# Designing a minibinder against a Saprospiraceae 2Fe-2S domain

This site asks a binder to meet two kinds of chemistry side by side: acidic side chains in and around a short helix, and a loop rich in hydrophobic and aromatic residues. Carboxylates are costly to take out of water without a partner, whereas nonpolar surfaces gain from being covered. The target is a 2Fe-2S iron-sulfur cluster binding domain-containing protein from a Saprospiraceae bacterium.

Target sequence: MIQINIHSDSDVKSLEIPNDIGINLMELLKAEAYETIEGTCGGMALCATCHVKVTDSIPSLSEPSNDELDMLETLPFIYYESRLACQIKLNEDIQQLNIEIIKN

Starting minibinder, 82 residues: PPPANVPPDSIEGRRMRRRRYGAAQDRIRAMVENGESSASPAEVAAELRRIFPDDPEALRDFVRRLAALLSSAFLEEVRRLL

Structure prediction before any mutation:
């Protein structure tokens, strides 16, 4: 089981998910239908909110590839912990993941 | 300032930029989204000079990104004061 804590606005959602279903973090976030997607409760595709901060993880995640960095650097906001959620596979290597969804 | 021999396009240089920019973004956001008392353009300009003291290229690039956080009028005044 993977423990995932998702911060969005003032809300925190804690999930435990199986580590063998082969989805990435973006797919999980879409399935959870976050309020941030629903700026007016009818939000757009999760791809637009694929940018997250990984504030903690056990174990530490792999460094982003150059392709991921190229995409991240087109975004207006960028942080040391910035990742694209679609690049984070939810597999047996991950025990715990704390993320913050970055809006805009 | 970053070590002079780290290329800005390298993995290390890109990591250093993300660290500096992220900290700067949080600082500027805190100054302008202070609820009861928001920083003036002059206060923001002064803080940007402290964050990027001898790196005009990084300062220019970072200020361009602040358009996502600040209104055009506010940012234009900040640029004038830099």
């Amino acid at each position: 089981m993977i423990q995932i804590n998702i911060h969005s606005d003032s809300d925190v959602k804690s999930l435990e998910i199986p580590n063998d279903i082969g989805i990435n973090l973006m797919e999980l976030l879409k399935a959870e239908a976050y309020e941030t997607i629903e700026g007016t409760c009818g939000g757009m595709a999760l791809c637009a909110t694929c940018h997250v901060k990984v504030t903690d993880s056990i174990p530490s995640l792999s460094e982003p590839s150059n392709d991921e960095l190229d995409m991240l650097e087109t975004l207006p906001f960028i942080y040391y912990e910035s990742r694209l959620a679609c690049q984070i596979k939810l597999n047996e290597d991950i025990q715990q993941l704390n993320i913050e969804i970055i809006k805009n | 300032p970053p070590p002079a021999n780290v290329p800005p396009d390298s993995i290390e240089g890109r990591r250093m930029r993300r660290r500096r920019y992220g900290a700067a973004q949080d600082r500027i956001r805190a100054m302008v989204e202070n609820g009861e008392s928001s920083a003036s353009p002059a206060e923001v300009a002064a803080e940007l000079r402290r964050i990027f003291p001898d790196d005009p290229e990084a300062l220019r690039d970072f200020v361009r990104r602040l358009a996502a956080l600040l209104s055009s009028a506010f940012l234009e005044e900040v640029r004038r004061l830099l």

All structures and binding outcomes here come from computed models of the complex, not from measurements.

At the start, binder helix 1 offers R14, R15 and R17 to the target's acidic E63, D70 and E73. Binder R18, R19, Y21, Q25 and R29 follow the target loop from F77 to Y80. Binder helix 3 adds R65 against the target backbone, with A68 and L69 by target P76 and F77. Each candidate is built on and compared with the baseline, the best design so far. Swaps always refer to the binder.

## 1. R18E

R18E is expected to hurt. The arginine rests against target I78, but with glutamate the model finds no reliable placement for the binder. An added negative charge probably suits this acidic surface poorly.

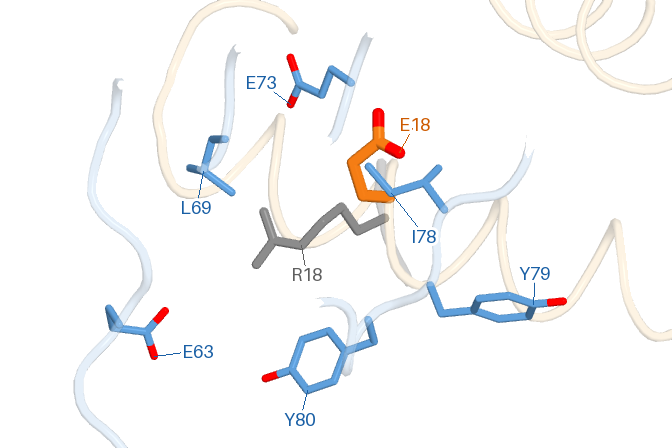
R18E overlaid on the baseline pose, with the old side chain gray, the new one orange and target residues, including E73 and I78, blue. The close-ups each come from a single predicted structure, whose polar contacts are dashed; the text goes by what most predictions agree on, which may be fewer bonds.

## 2. R18A

R18A is predicted to bind more tightly and becomes the baseline. Alanine keeps the contact with target I78 and adds Y79, suggesting that a small side chain lets the helix settle against the loop.

Nearby contacts shift too. Binder I11 reaches target L69, and binder E12 takes over from R19 in hydrogen bonding to target Y80. Target E63 loses its salt bridge to binder R15 and now lies near the like-charged E12, costs that appear to be outweighed.

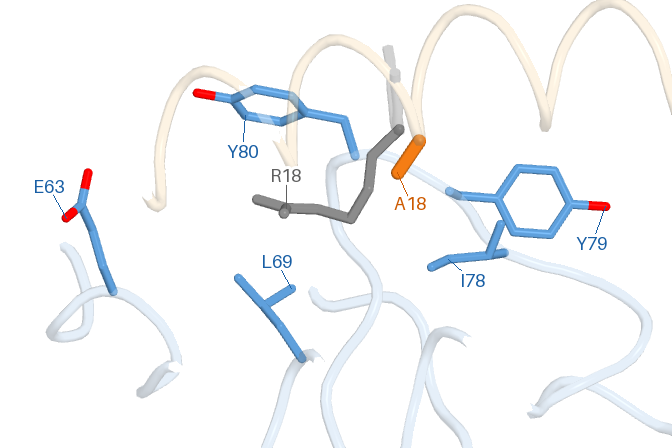
R18A with target I78, Y79 and Y80.

## 3. Q25M

Q25M is expected to help and is carried forward. Methionine still lies against target F77 but gives up glutamine's hydrogen bond to the target I78 backbone, and binder L69 loses touch with F77. A flexible nonpolar chain may cover the aromatic ring better, though the contacts alone do not explain the gain.

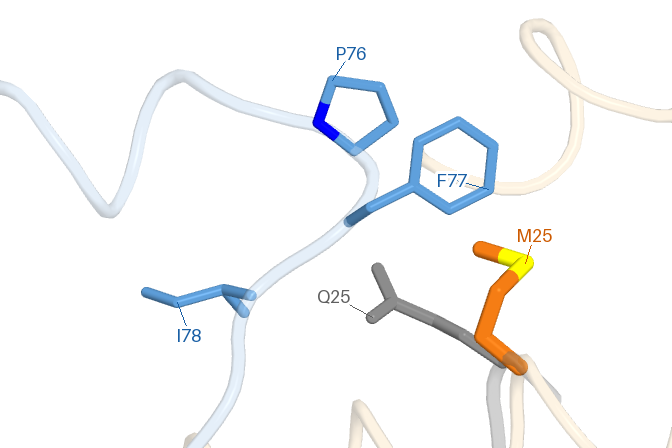
Q25M with target P76, F77 and I78.

## 4. R29L

With R29L, the candidate is predicted to bind much more weakly. The baseline arginine leans on target F77, while the leucine version has no dependable docking. Leucine can suit an aromatic ring, so reach or positive charge may be what is missing.

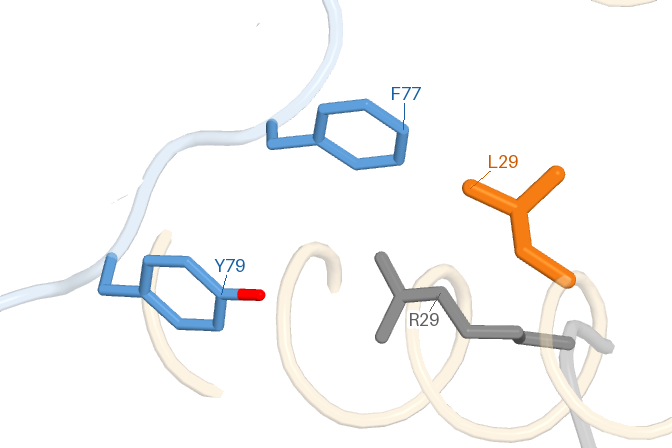
R29L overlaid on the baseline pose, with target F77 and Y79.

## 5. R15I

R15I is expected to hurt badly. Arginine lies against target P64 and Y80 and hydrogen bonds to the Y80 backbone. Short, branched isoleucine cannot supply that side-chain bond, which may be why the modelled complex becomes uncertain.

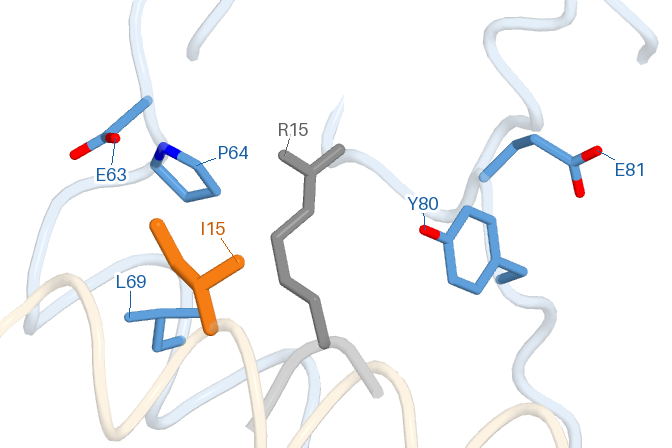
R15I with target E63, P64 and Y80.

## 6. E12L and R15Y

Together, E12L and R15Y are predicted to make the design bind far more weakly. Both original residues touch and hydrogen bond to target Y80, and no convincing arrangement emerges without them. Lost polar contacts are a plausible cause, but the two swaps' shares cannot be separated.

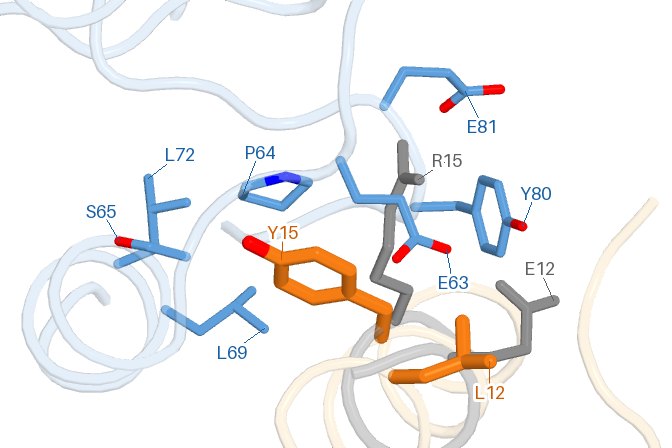
E12L and R15Y overlaid on the baseline pose, with target E63, P64 and Y80.

## 7. R15T and R29Y

Pairing R15T with R29Y is expected to hurt greatly. The binder gives up one arginine at target P64 and Y80 and another at target F77, and its position becomes unclear. Either swap, or the combined drop in positive charge, could be responsible.

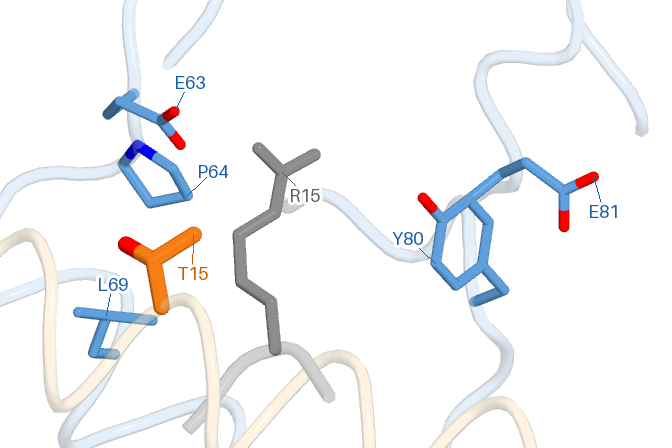
R15T with target E63, P64 and Y80.

## 8. E12F

The E12F candidate is predicted to bind much more weakly. Phenylalanine removes a like-charge pairing with target E63, but it cannot reproduce glutamate's hydrogen bond to target Y80, and the complex is no longer well defined. That bond may outweigh the repulsion, or the ring may simply be too bulky.

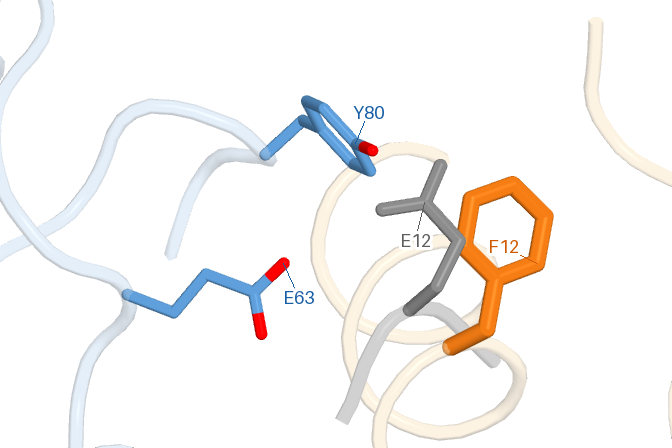
E12F with target E63 and Y80.

## 9. I11R, E12Y, R17K and R19G

Combining I11R, E12Y, R17K and R19G is expected to hurt severely. In the baseline, binder I11 touches target E63 and L69, binder E12 and R19 meet target Y80, and binder R17 forms a salt bridge with target E73. The candidate has no trustworthy binding geometry, and no single swap can be blamed.

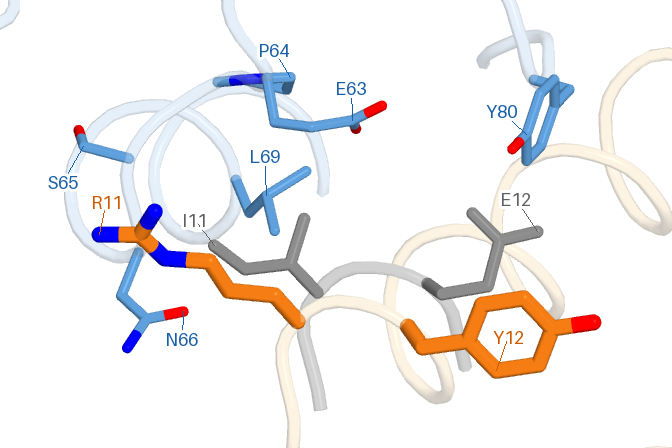
I11R and E12Y with target E63, L69 and Y80.

## 10. I11T and M25N

With I11T and M25N, the design is predicted to bind far more weakly. Isoleucine covers target E63 and L69, and methionine covers target F77. Both replacements are smaller and more polar, so reduced nonpolar contact at either end could explain why the binder finds no settled position.

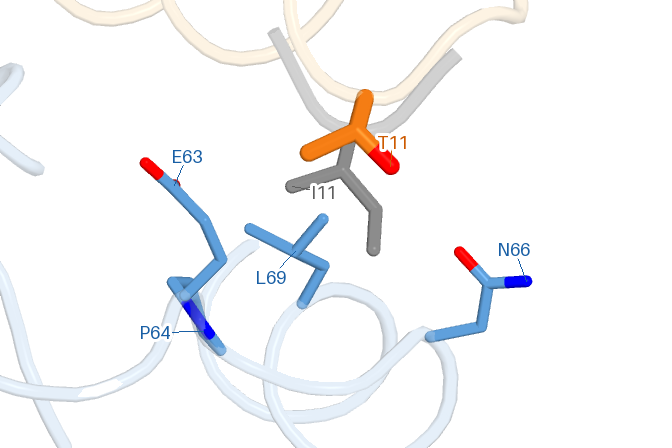
I11T with target E63, N66 and L69.

## 11. R65V

R65V is expected to hurt substantially. This helix 3 arginine lies against target P76 and hydrogen bonds to the backbone of target E73 and L75. Valine has neither the length nor the donors for those carbonyls, a likely reason the docking becomes unreliable.

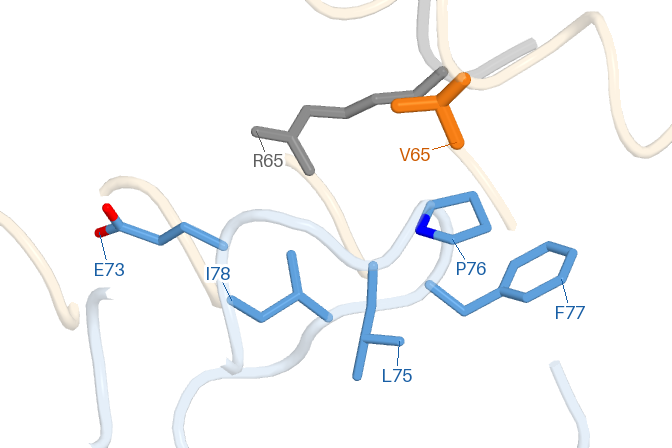
R65V overlaid on the baseline pose, with target E73, L75 and P76.

## 12. R14N

R14N is predicted to bind much more weakly. Arginine forms salt bridges with target D70 and E73, hydrogen bonds to target N66 and rests on target L69. Short, neutral asparagine probably cannot span that set, and no clear binding mode results.

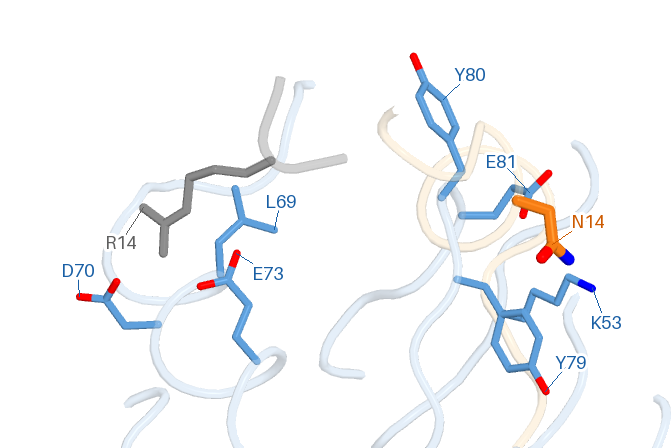
R14N overlaid on the baseline pose, with target L69, D70 and E73.

## 13. R19G and R29K

R19G with R29K is expected to help, and both enter the baseline. The arginines lie against target Y80 and F77 respectively, whereas glycine only grazes Y79 and Y80 and lysine only grazes F77. Binder D26 meanwhile gains contact with target Y79. Less bulk may let the helix seat better, but the credit belongs to the pair.

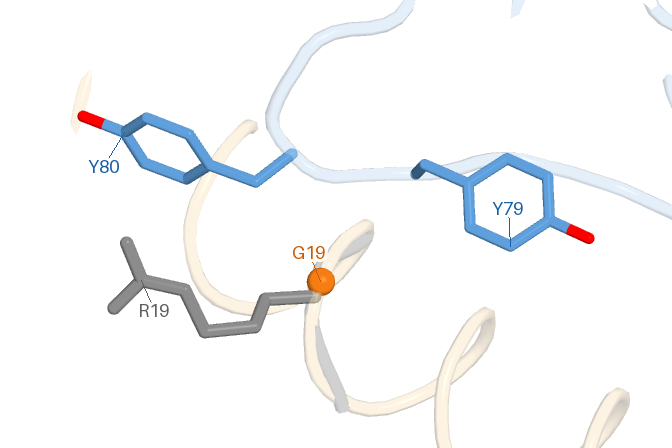
R19G with target Y79 and Y80.

## 14. R15E, M16K, D26L and R65P

The set R15E, M16K, D26L and R65P is expected to hurt heavily. Binder M16 only brushes target Y80, but the other three original residues make hydrogen bonds: R15 and R65 to the target backbone, and D26 to target Y79. The candidate cannot be placed with confidence. Charge reversal near target E63, lost bonds and proline within a helix are all possible causes.

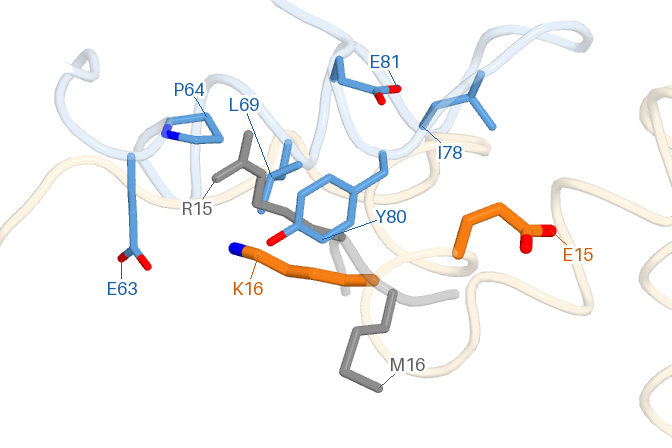
R15E and M16K overlaid on the baseline pose, with target E63, P64 and Y80.

## 15. E33A, N34G, F62I and F74Y

The candidate carrying E33A, N34G, F62I and F74Y is predicted to bind more tightly and becomes the baseline. Binder positions 33 and 34 lie in a loop, 62 in helix 3 and 74 in helix 4, and none holds a lasting contact with the target before or after. Binder K29 and L69, however, now close onto target F77. The swaps may act indirectly by adjusting how the helices sit together, though none is isolated.

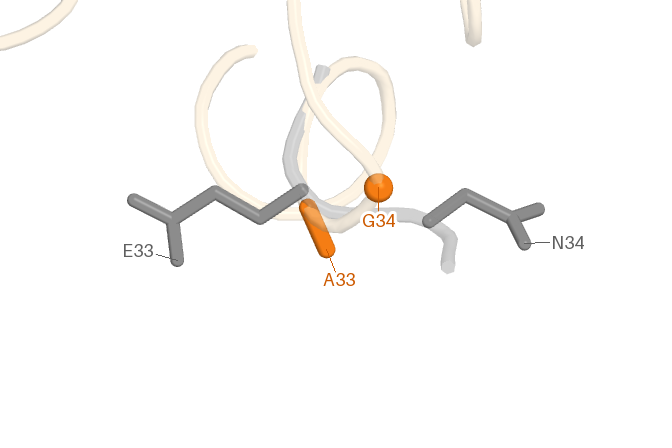
E33A and N34G, with no target residue near enough to draw.

## 16. A18L

A18L is expected to hurt sharply. Leucine keeps the contact with target I78 but trades Y79 for E73. Its larger nonpolar side chain now meets an acidic residue and may hold the helix off the loop, consistent with alanine also outperforming arginine and glutamate here.

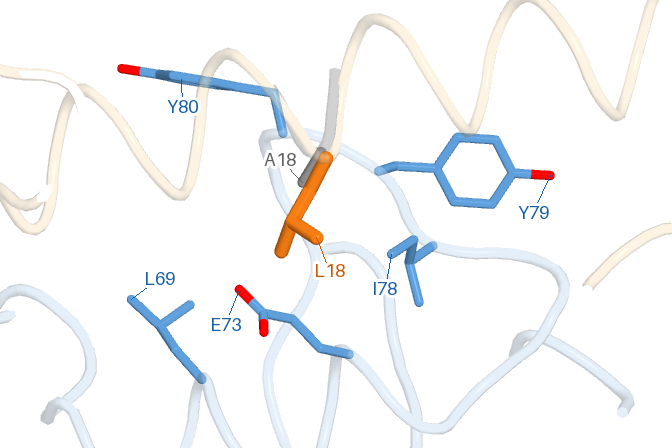
A18L with target E73, I78 and Y79.

## 17. G19A

G19A is predicted to bind far more weakly. Like glycine, alanine only skims target Y79 and Y80, but neighbouring binder A18 loses its contact with Y79. The added methyl may shift the helix, although so small a contact change does not fully explain so large an effect.

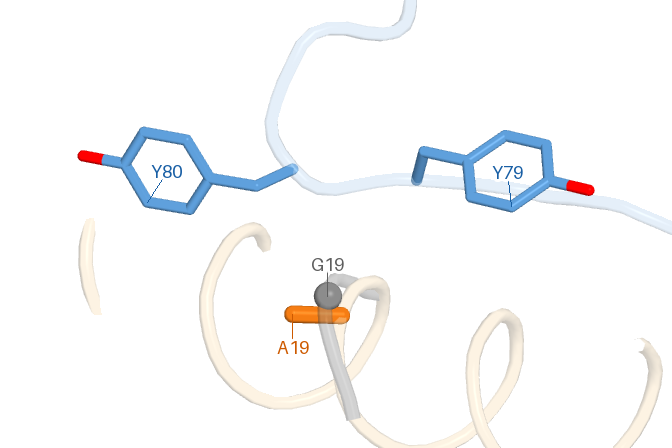
G19A with target Y79 and Y80.

## 18. L69D

L69D is expected to hurt a great deal. The binder's leucine sits against target F77, while aspartate finds no stable partner. Binder A18 also leaves target Y79, binder K29 leaves target F77, and binder R65 loses its bond to the target E73 backbone. A carboxylate beside the aromatic ring seems to loosen both contacting helices.

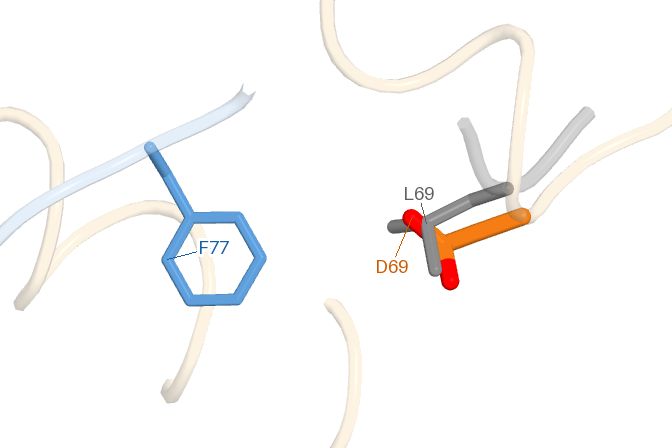
Binder L69D with target F77.

## 19. G22W

With G22W, the design is predicted to bind much more weakly. Glycine's backbone hydrogen bonds directly to the backbone of target I78. Such a close approach probably leaves no room for tryptophan, and the model yields no credible complex.

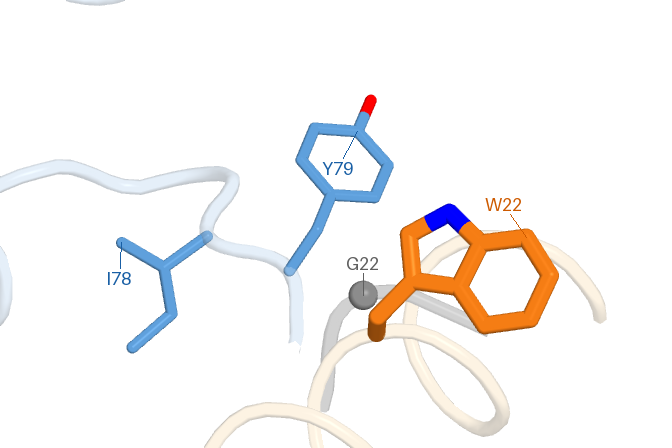
G22W overlaid on the baseline pose, with target I78 and Y79.

## The resulting design

The best design is candidate 15, which carries R18A, R19G, Q25M, R29K, E33A, N34G, F62I and F74Y. It is predicted to bind far more tightly than the start, with a confidently modelled interface.

Final sequence: PPPANVPPDSIEGRRMRAGRYGAAMDRIKAMVAGGESSASPAEVAAELRRIFPDDPEALRDIVRRLAALLSSAYLEEVRRLL

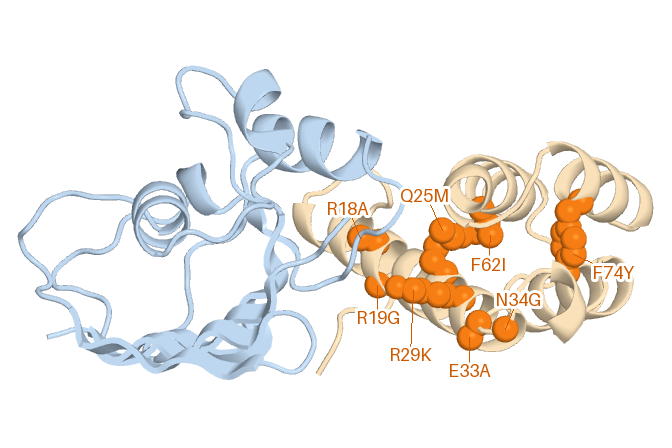
The final complex, with the target pale blue, the binder pale orange and side chains that differ from the start as orange spheres.

## What this target wants

The predictions favor arginine at three binder positions: R14 for target D70 and E73, R15 for the target Y80 backbone, and R65 for the backbone of target E73 and L75. Binder E12 appears worth keeping at target Y80 despite its charge. Binder I11, R17 and D26 also contact the target, but none is tested alone.

Where helix 1 crosses target I78 to Y80, the models favor very small residues: A18, G19 and G22. Around target F77, they favor the binder's nonpolar M25 and L69, with a long, positively charged residue at position 29.

The changes they disfavor are shortening those three arginines, adding bulk at binder positions 18, 19 or 22, placing acids at 18 or 69, and making 12 or 29 hydrophobic merely because an aromatic ring lies nearby.